# Designing a minibinder against GlpE

The target is the bacterial thiosulfate sulfurtransferase GlpE.

Target sequence: MENKAVKRVNVVEATSLLNTDAVTIVDIRDRQSFEVDHMQNAHHVTGNNAKDFIDKTDKDQPLLVYCYHGNSSQVAAEYFSENGFNKVYTLDGGFDIWRTKNS

Starting binder sequence: HISEKELFREVRRIVKEKFKNLSKEGKLFVGYATIFTFSVVEEMGEPTEEEVIEKLRENINGLSEEDKKIAIDAARYTMRVIEEIRKKYSQ

Predicted starting complex, target first:
């Protein structure tokens, strides 16, 4: 399997990316957390939709993956890269930091 | 001493080896269950295996019984590997 680079971005870099490109945003947190609050336009990827999401999403569009605090999303980004996504980013600090800087 | 990121990466490697003989679709669900488990551990710190499985069920309830079993088995194994490695590095 081809090893694709996963890039870490902070909130400023993520904001710039979102303003410059069409970006697919993925939230990997549990459903309750997603329902309480999440990044605008984020796809909540769960076991129920993961196959369809992977099969149908444009692999050349940037993918931004985030979790609670930024550790699990780094590994989750590798999972998506191994499933064909060519430009994968992970958000340092996760939603916890995003929320505090964008609320 | 092992960082949470290093722990998750090592655990994922071990889990992938355990389930290497599954179909492509089965491995997709193993991968999802693994990263979901990491997300719960990241948020809760030290959830029990049962707490992780309960949360997982809410996120796989639309899958076939076969695919649910794969995801649950993967999450359960993931938690057991996490606990084993944490014990190793605790002293």
């Amino acid at each position: 399997m081809e090893n694709k680079a996963v890039k870490r971005v902070n909130v400023v870099e993520a904001t710039s990316l979102l303003n410059t490109d069409a970006v697919t945003i993925v939230d990997i947190r549990d459903r309750q957390s997603f329902e309480v609050d999440h990044m605008q336009n984020a796809h909540h990827v769960t076991g129920n939709n993961a196959k369809d999401f992977i099969d149908k999403t444009d692999k050349d569009q940037p993918l931004l993956v985030y979790c609670y605090h930024g550790n699990s999303s780094q590994v989750a980004a590798e999972y998506f890269s191994e499933n064909g996504f060519n430009k994968v980013y992970t958000l340092d600090g996760g939603f916890d930091i995003w929320r505090t800087k964008n609320s | 001493h092992i960082s949470e990121k290093e722990l998750f990466r090592e655990v994922r490697r071990i889990v992938k080896e355990k389930f290497k003989n599954l179909s492509k679709e089965g491995k997709l669900f193993v991968g999802y269950a693994t990263i979901f488990t990491f997300s719960v551990v990241e948020e809760m710190g030290e959830p029990t295996e049962e707490e992780v499985i309960e949360k997982l069920r809410e996120n796989i309830n639309g899958l076939s019984e076969e695919d649910k079993k794969i995801a649950i088995d993967a999450a359960r194994y993931t938690m057991r590997v996490i606990e084993e490695i944490r014990k190793k590095y605790s002293q």

Every structure and binding outcome here is computed, and none has been measured.

## The central helix and its neighbors

Step 1 changes binder Phe8 to Trp in helix 1 and Gly31 to Met in helix 2. The variant ranks far lower than the starting design, which remains the parent. Phe8 rests against target Asn71 and Ser72, whereas Trp keeps only Asn71. Met31 presses against target Tyr79, which loses its hydrogen bond to the backbone of binder Leu28. Added bulk at either site may disturb a close fit.

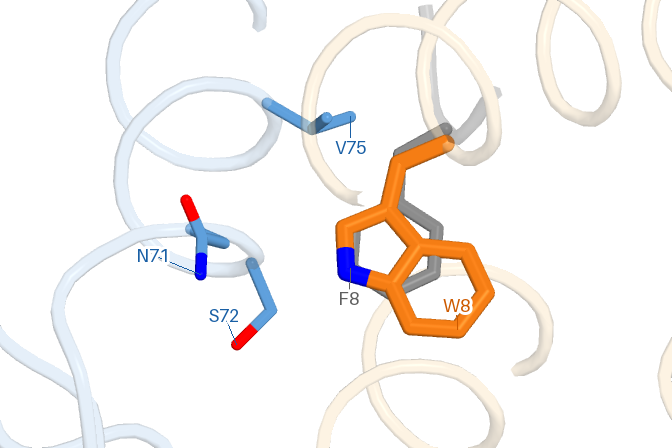
Phe8 to Trp, with the old side chain in gray, the new one in orange, and target Asn71, Ser72 and Val75 in blue. In every panel, a dashed line is a polar contact in that particular model; the text goes by what most predictions agree on, which may be fewer bonds.

Step 2, Glu43 to Ala in helix 2 with Asn59 to Trp in helix 3, is predicted to destabilize the complex. Ala43 still touches target Tyr68. Trp59 keeps the backbone hydrogen bonds to target Gly47 and Asn48 and spreads onto Asp30, Arg31 and His44. However, binder Phe36 and Lys55 lose their hold on Asp30, suggesting that the large indole ring displaces useful interactions.

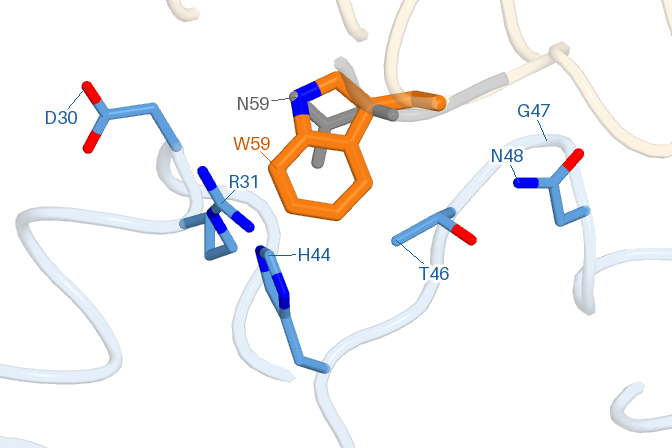
Asn59 to Trp, beside target Asp30, Arg31, His44 and Thr46 through Asn48.

Step 3 combines Phe36 to Ile in helix 2 with Gly62 to Lys in the loop after helix 3, and ranks lower. Ile36 retains contact with target Asp30, and Lys62 adds packing against target Asn48. Binder Tyr32 loses its hydrogen bond to the backbone of target Gly47, a possible cost that cannot be assigned to either mutation alone.

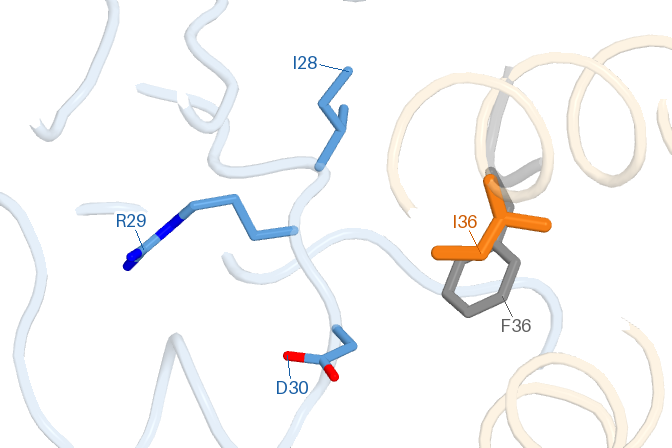
Phe36 to Ile, near target Ile28, Arg29 and Asp30.

## The Cys67 loop and the adjoining target helix

In step 4, Glu42 to Asp in helix 2 and Asn61 to Thr in the binder loop are predicted to be tolerated, leaving the parent in place. Glu42 hydrogen bonds to the target backbone from Tyr68 through Ser72 and to the Ser72 side chain. Backbone NH groups carry partial positive charge, which suits a carboxylate. The shorter Asp keeps the charge and reaches part of this stretch, while Thr61 preserves the hydrogen bonds to target Asn48.

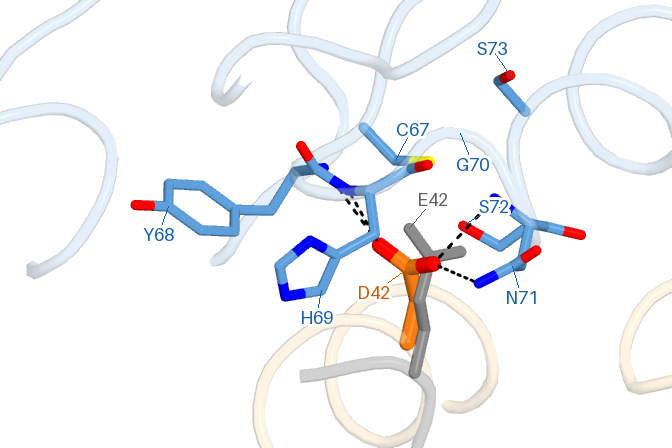
Glu42 to Asp, against target Cys67 through Ser73.

Step 5 changes the same positions, Glu42 to Gln and Asn61 to Ser, and ranks far lower. Gln is about the size of Glu, but hydrogen bonds only to target Ser72. Ser61 keeps just its backbone bond to target Asn48, and the salt bridge from binder Lys55 to target Asp30 disappears. Comparison with step 4 suggests that charge matters more than length at position 42, although Ser61 may contribute.

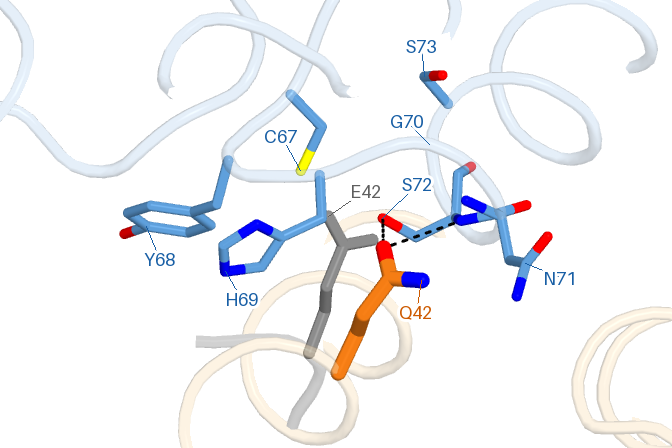
Glu42 to Gln, against target Cys67 through Ser73.

Step 6 makes Lys5 to Glu and Arg9 to Gln in helix 1. The ranking is essentially unchanged, and neither is retained. Lys5 lies near the similarly charged target Arg8, and Glu turns that pairing into a salt bridge, though the hydrogen bond to target Gln74 goes. Gln9 exchanges a salt bridge with target Glu78 for contact with Val75, while binder Arg12 picks up Glu78. The gains and losses plausibly cancel.

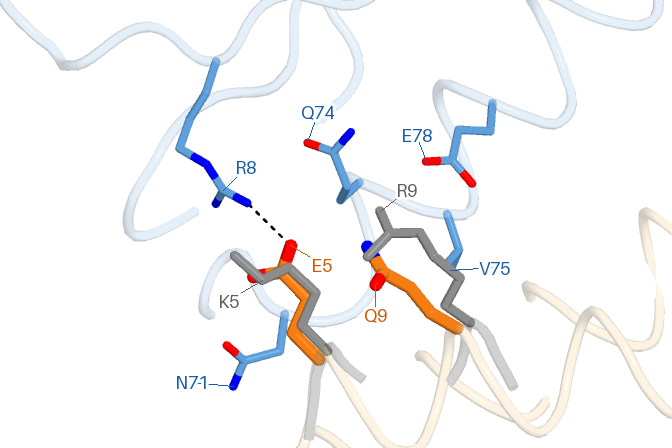
Lys5 to Glu and Arg9 to Gln, with target Arg8, Asn71, Gln74, Val75 and Glu78.

Step 7 pairs Phe36 to Asn with Glu42 to Asp and is predicted to be damaging. Asn36 has no lasting target contact, where Phe lay against Asp30. Asp42 now hydrogen bonds to target Asn71 but makes none of the backbone bonds. Because Asp is tolerated in step 4, losing the phenyl ring is the likelier cause, perhaps compounded by the shorter acid.

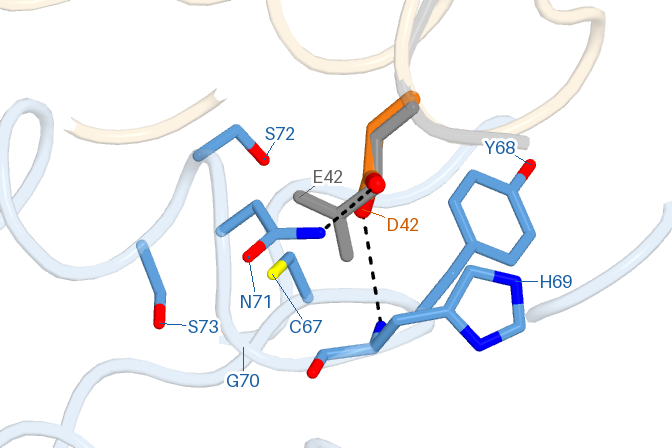
Glu42 to Asp, shown with target Cys67 through Ser73.

Step 8, Lys5 to Ala with Arg9 to Met, ranks higher and becomes the parent. Ala5 removes the positive charge near target Arg8 and touches Asn71 instead of Gln74. Met9 gives up the salt bridge to lie along target Gln74, Val75 and Glu78, and binder Ile35 also gains contact with Val75. Reduced repulsion and better nonpolar cover of the valine could both help.

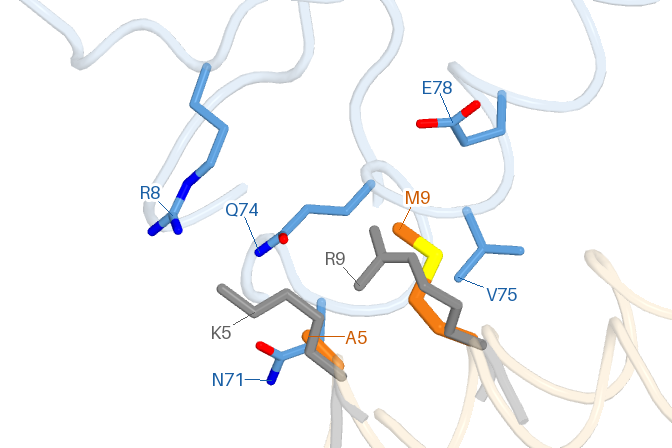
Lys5 to Ala and Arg9 to Met, with target Arg8, Asn71, Gln74, Val75 and Glu78.

Step 9 introduces Glu42 to Phe and, in helix 3, Ile60 to Ser. The pair is predicted to destabilize the complex severely. The phenyl ring cannot replace the carboxylate's hydrogen bonds and only grazes target Asn71. Position 60 hardly meets the target before or after, so the lost polar network is the more visible explanation, though Ser could also weaken the binder's own packing.

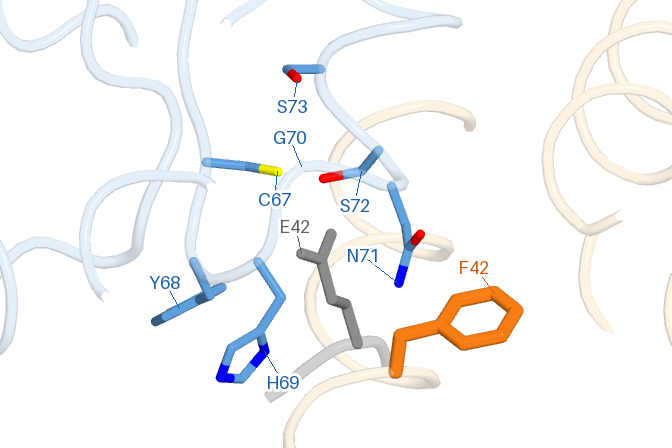
Glu42 to Phe, beside target Cys67 through Ser73.

With Glu4 to Arg in helix 1 and Ile60 to Leu, step 10 ranks far lower. Arg4 still touches target Asn71 but lacks the hydrogen bond that Glu makes, and Leu60 stays at the margin. Binder Ala5, Arg12 and Phe36 lose contact with target Asn71, Tyr79 and Asp30, respectively. These scattered losses suggest a shifted fit, but do not fully explain so large a drop.

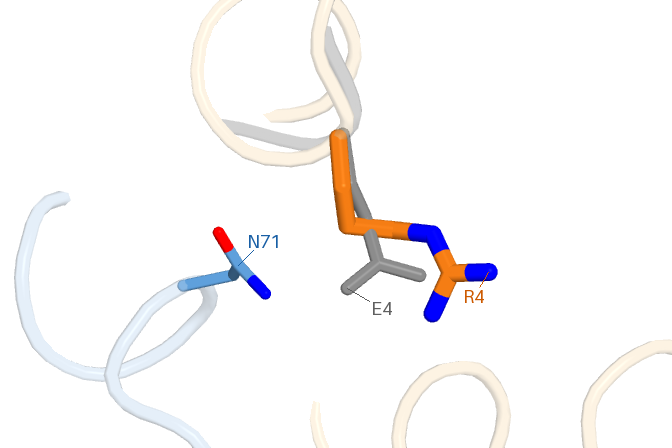
Glu4 to Arg, next to target Asn71.

## The Tyr79 face and the surrounding loops

In step 11, Arg12 to Tyr in helix 1 and Asn59 to Gln are predicted to be advantageous, and both pass into the new parent. Tyr12 keeps contact with target Val75 and Tyr79, adds packing against Glu78 and Glu82, and replaces the Glu82 salt bridge with a hydrogen bond. Gln59, a methylene longer than Asn, preserves the existing contacts and reaches a hydrogen bond with the backbone of target Arg31. The broad ring, the longer amide or both may account for the gain.

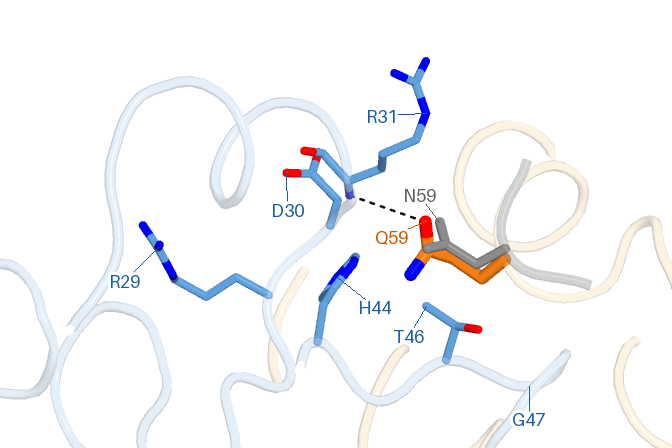
Asn59 to Gln, with target Arg29 through Arg31, His44, Thr46 and Gly47.

Step 12, Glu25 to Lys and Glu43 to Gly in helix 2, ranks level with the parent and is not carried forward. Residue 25 lies against target Lys51 with either charge. Gly43 gives up a hydrogen bond to target His69 and most of the contact with Tyr68. Neither glutamate therefore appears essential.

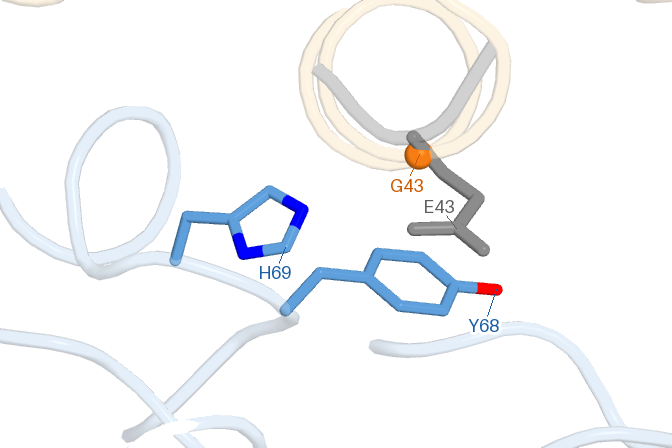
Glu43 to Gly, beside target Tyr68 and His69.

Step 13 changes Lys16 to Asn in helix 1 and Leu63 to Asn in the binder loop. The pair is predicted to be tolerated, and the parent stands. Asn16 loses the salt bridge to target Glu82, while Asn63 replaces packing against target Gly47 with a hydrogen bond to its backbone. These interactions may be minor, or the changes may offset each other.

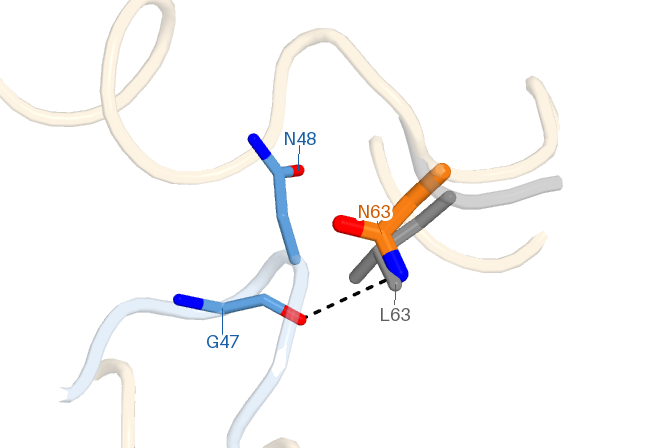
Leu63 to Asn, near target Gly47 and Asn48.

## The surface around Tyr68 and Val75

Step 14 makes Phe29 to Leu and Ser39 to Lys, both in helix 2, and is predicted to be highly damaging. Residue 29 only brushes target Gly47 in either form. The small Ser39 sits against target Tyr68, whereas Lys extends to Arg29 and Cys67. Binder Glu42 loses contact with Cys67, as does binder Phe36 with target Asp30. A long cation probably fits poorly here, although Leu29 could also alter the binder's fold.

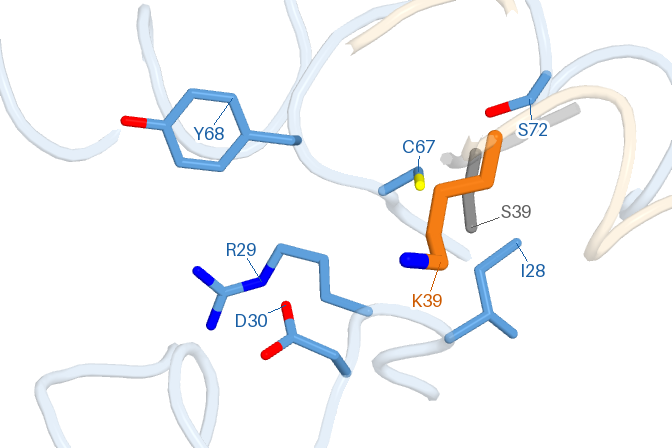
Ser39 to Lys, among target Ile28 through Asp30, Cys67, Tyr68 and Ser72.

Ser39 to Thr and Gly62 to Thr, in step 15, leave the ranking about the same and are not kept. Thr39 holds the contact with target Tyr68 and adds Ile28, consistent with room for an extra methyl group. Thr62 adds packing and a side-chain hydrogen bond to target Asn48. Extra contacts alone do not ensure a higher rank.

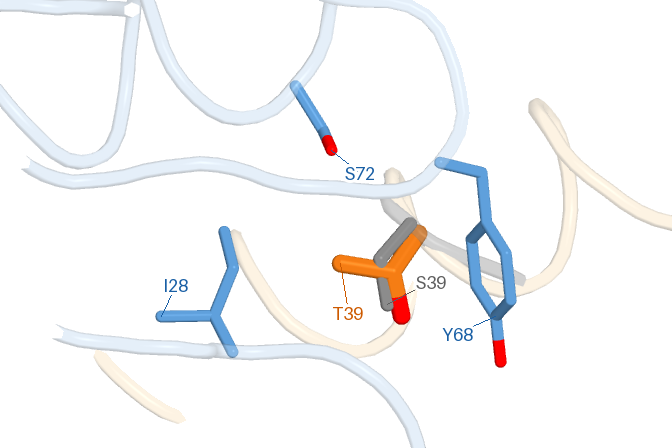
Ser39 to Thr, with target Ile28, Tyr68 and Ser72.

Step 16, Ala5 to Glu with Tyr12 to Arg, ranks lower than the parent. Glu5 forms a salt bridge with target Arg8 but leaves Asn71. Arg12 forms salt bridges with target Glu78 and Glu82 but lacks the ring's packing against Tyr79. Exposed ion pairs compete with water, which may explain why they fail to repay the lost packing.

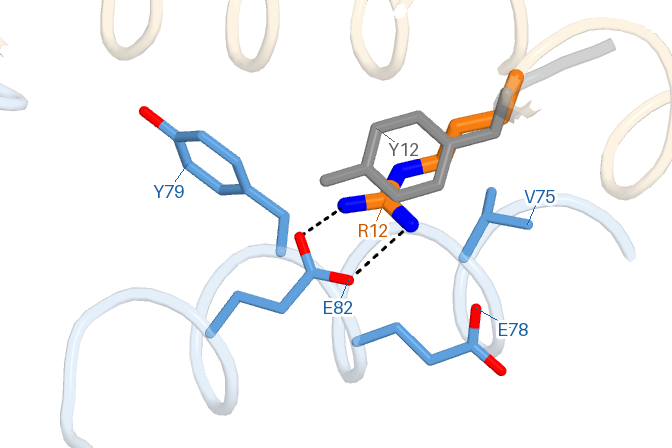
Tyr12 to Arg, facing target Val75, Glu78, Tyr79 and Glu82.

Step 17 combines Glu4 to Gln with Glu42 to Ile and is predicted to destabilize the complex greatly. Gln4 keeps a hydrogen bond to target Asn71 but loses the packing there. Ile42 touches target His69, Asn71 and Ser72 without hydrogen bonding to any of them. Covering these polar groups with hydrocarbon is a likely source of the penalty.

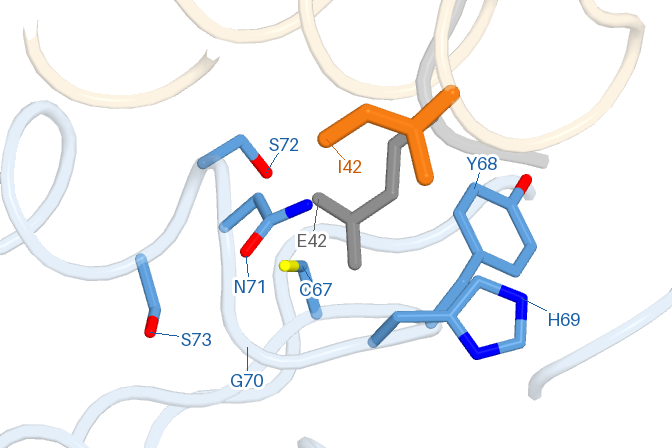
Glu42 to Ile, against target Cys67 through Ser73.

## The whole interface

The best design is the parent established in step 11. It carries Lys5 to Ala, Arg9 to Met, Arg12 to Tyr and Asn59 to Gln, ranks higher than the start, and has a confidently predicted interface.

Final binder sequence: HISEAELFMEVYRIVKEKFKNLSKEGKLFVGYATIFTFSVVEEMGEPTEEEVIEKLREQINGLSEEDKKIAIDAARYTMRVIEEIRKKYSQ

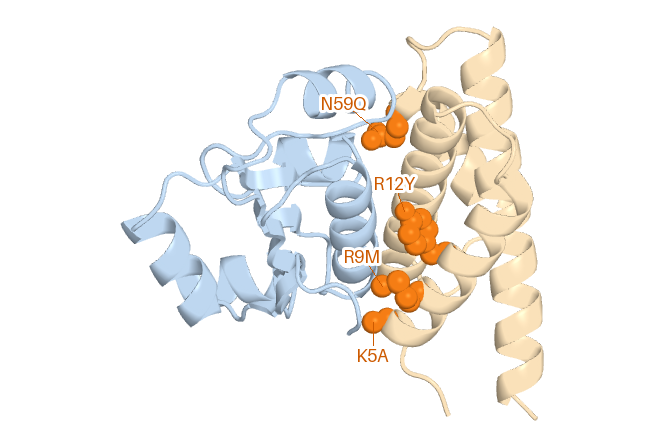
The final complex, with the target in pale blue, the binder in pale orange and the mutated side chains as orange spheres.

The predictions most consistently favor a carboxylate at binder position 42, facing the target backbone around His69 to Ser72. Glu serves throughout, and Asp is tolerated in one of its two settings. Every variant with a neutral replacement ranks far lower, although each carries a second mutation.

Along the target helix bearing Val75 and Tyr79, the predictions favor packing over additional salt bridges: a small Ala5, a flexible nonpolar Met9 and an aromatic Tyr12. Near target Arg31 and Asn48, they favor a slender amide at binder position 59, with its backbone hydrogen bonds intact. They also support keeping binder Glu4, Phe8, Phe36 and Ile60, with small residues at 31 and 39. Positions 16, 25, 43 and 63 appear more permissive.

Because the mutations come in pairs, these preferences remain inferences. On that basis, the changes to avoid are loss of the negative charge at 42, loss of the ring at 36, long cations at 4 or 39, and bulky replacements at 8, 31 or 59.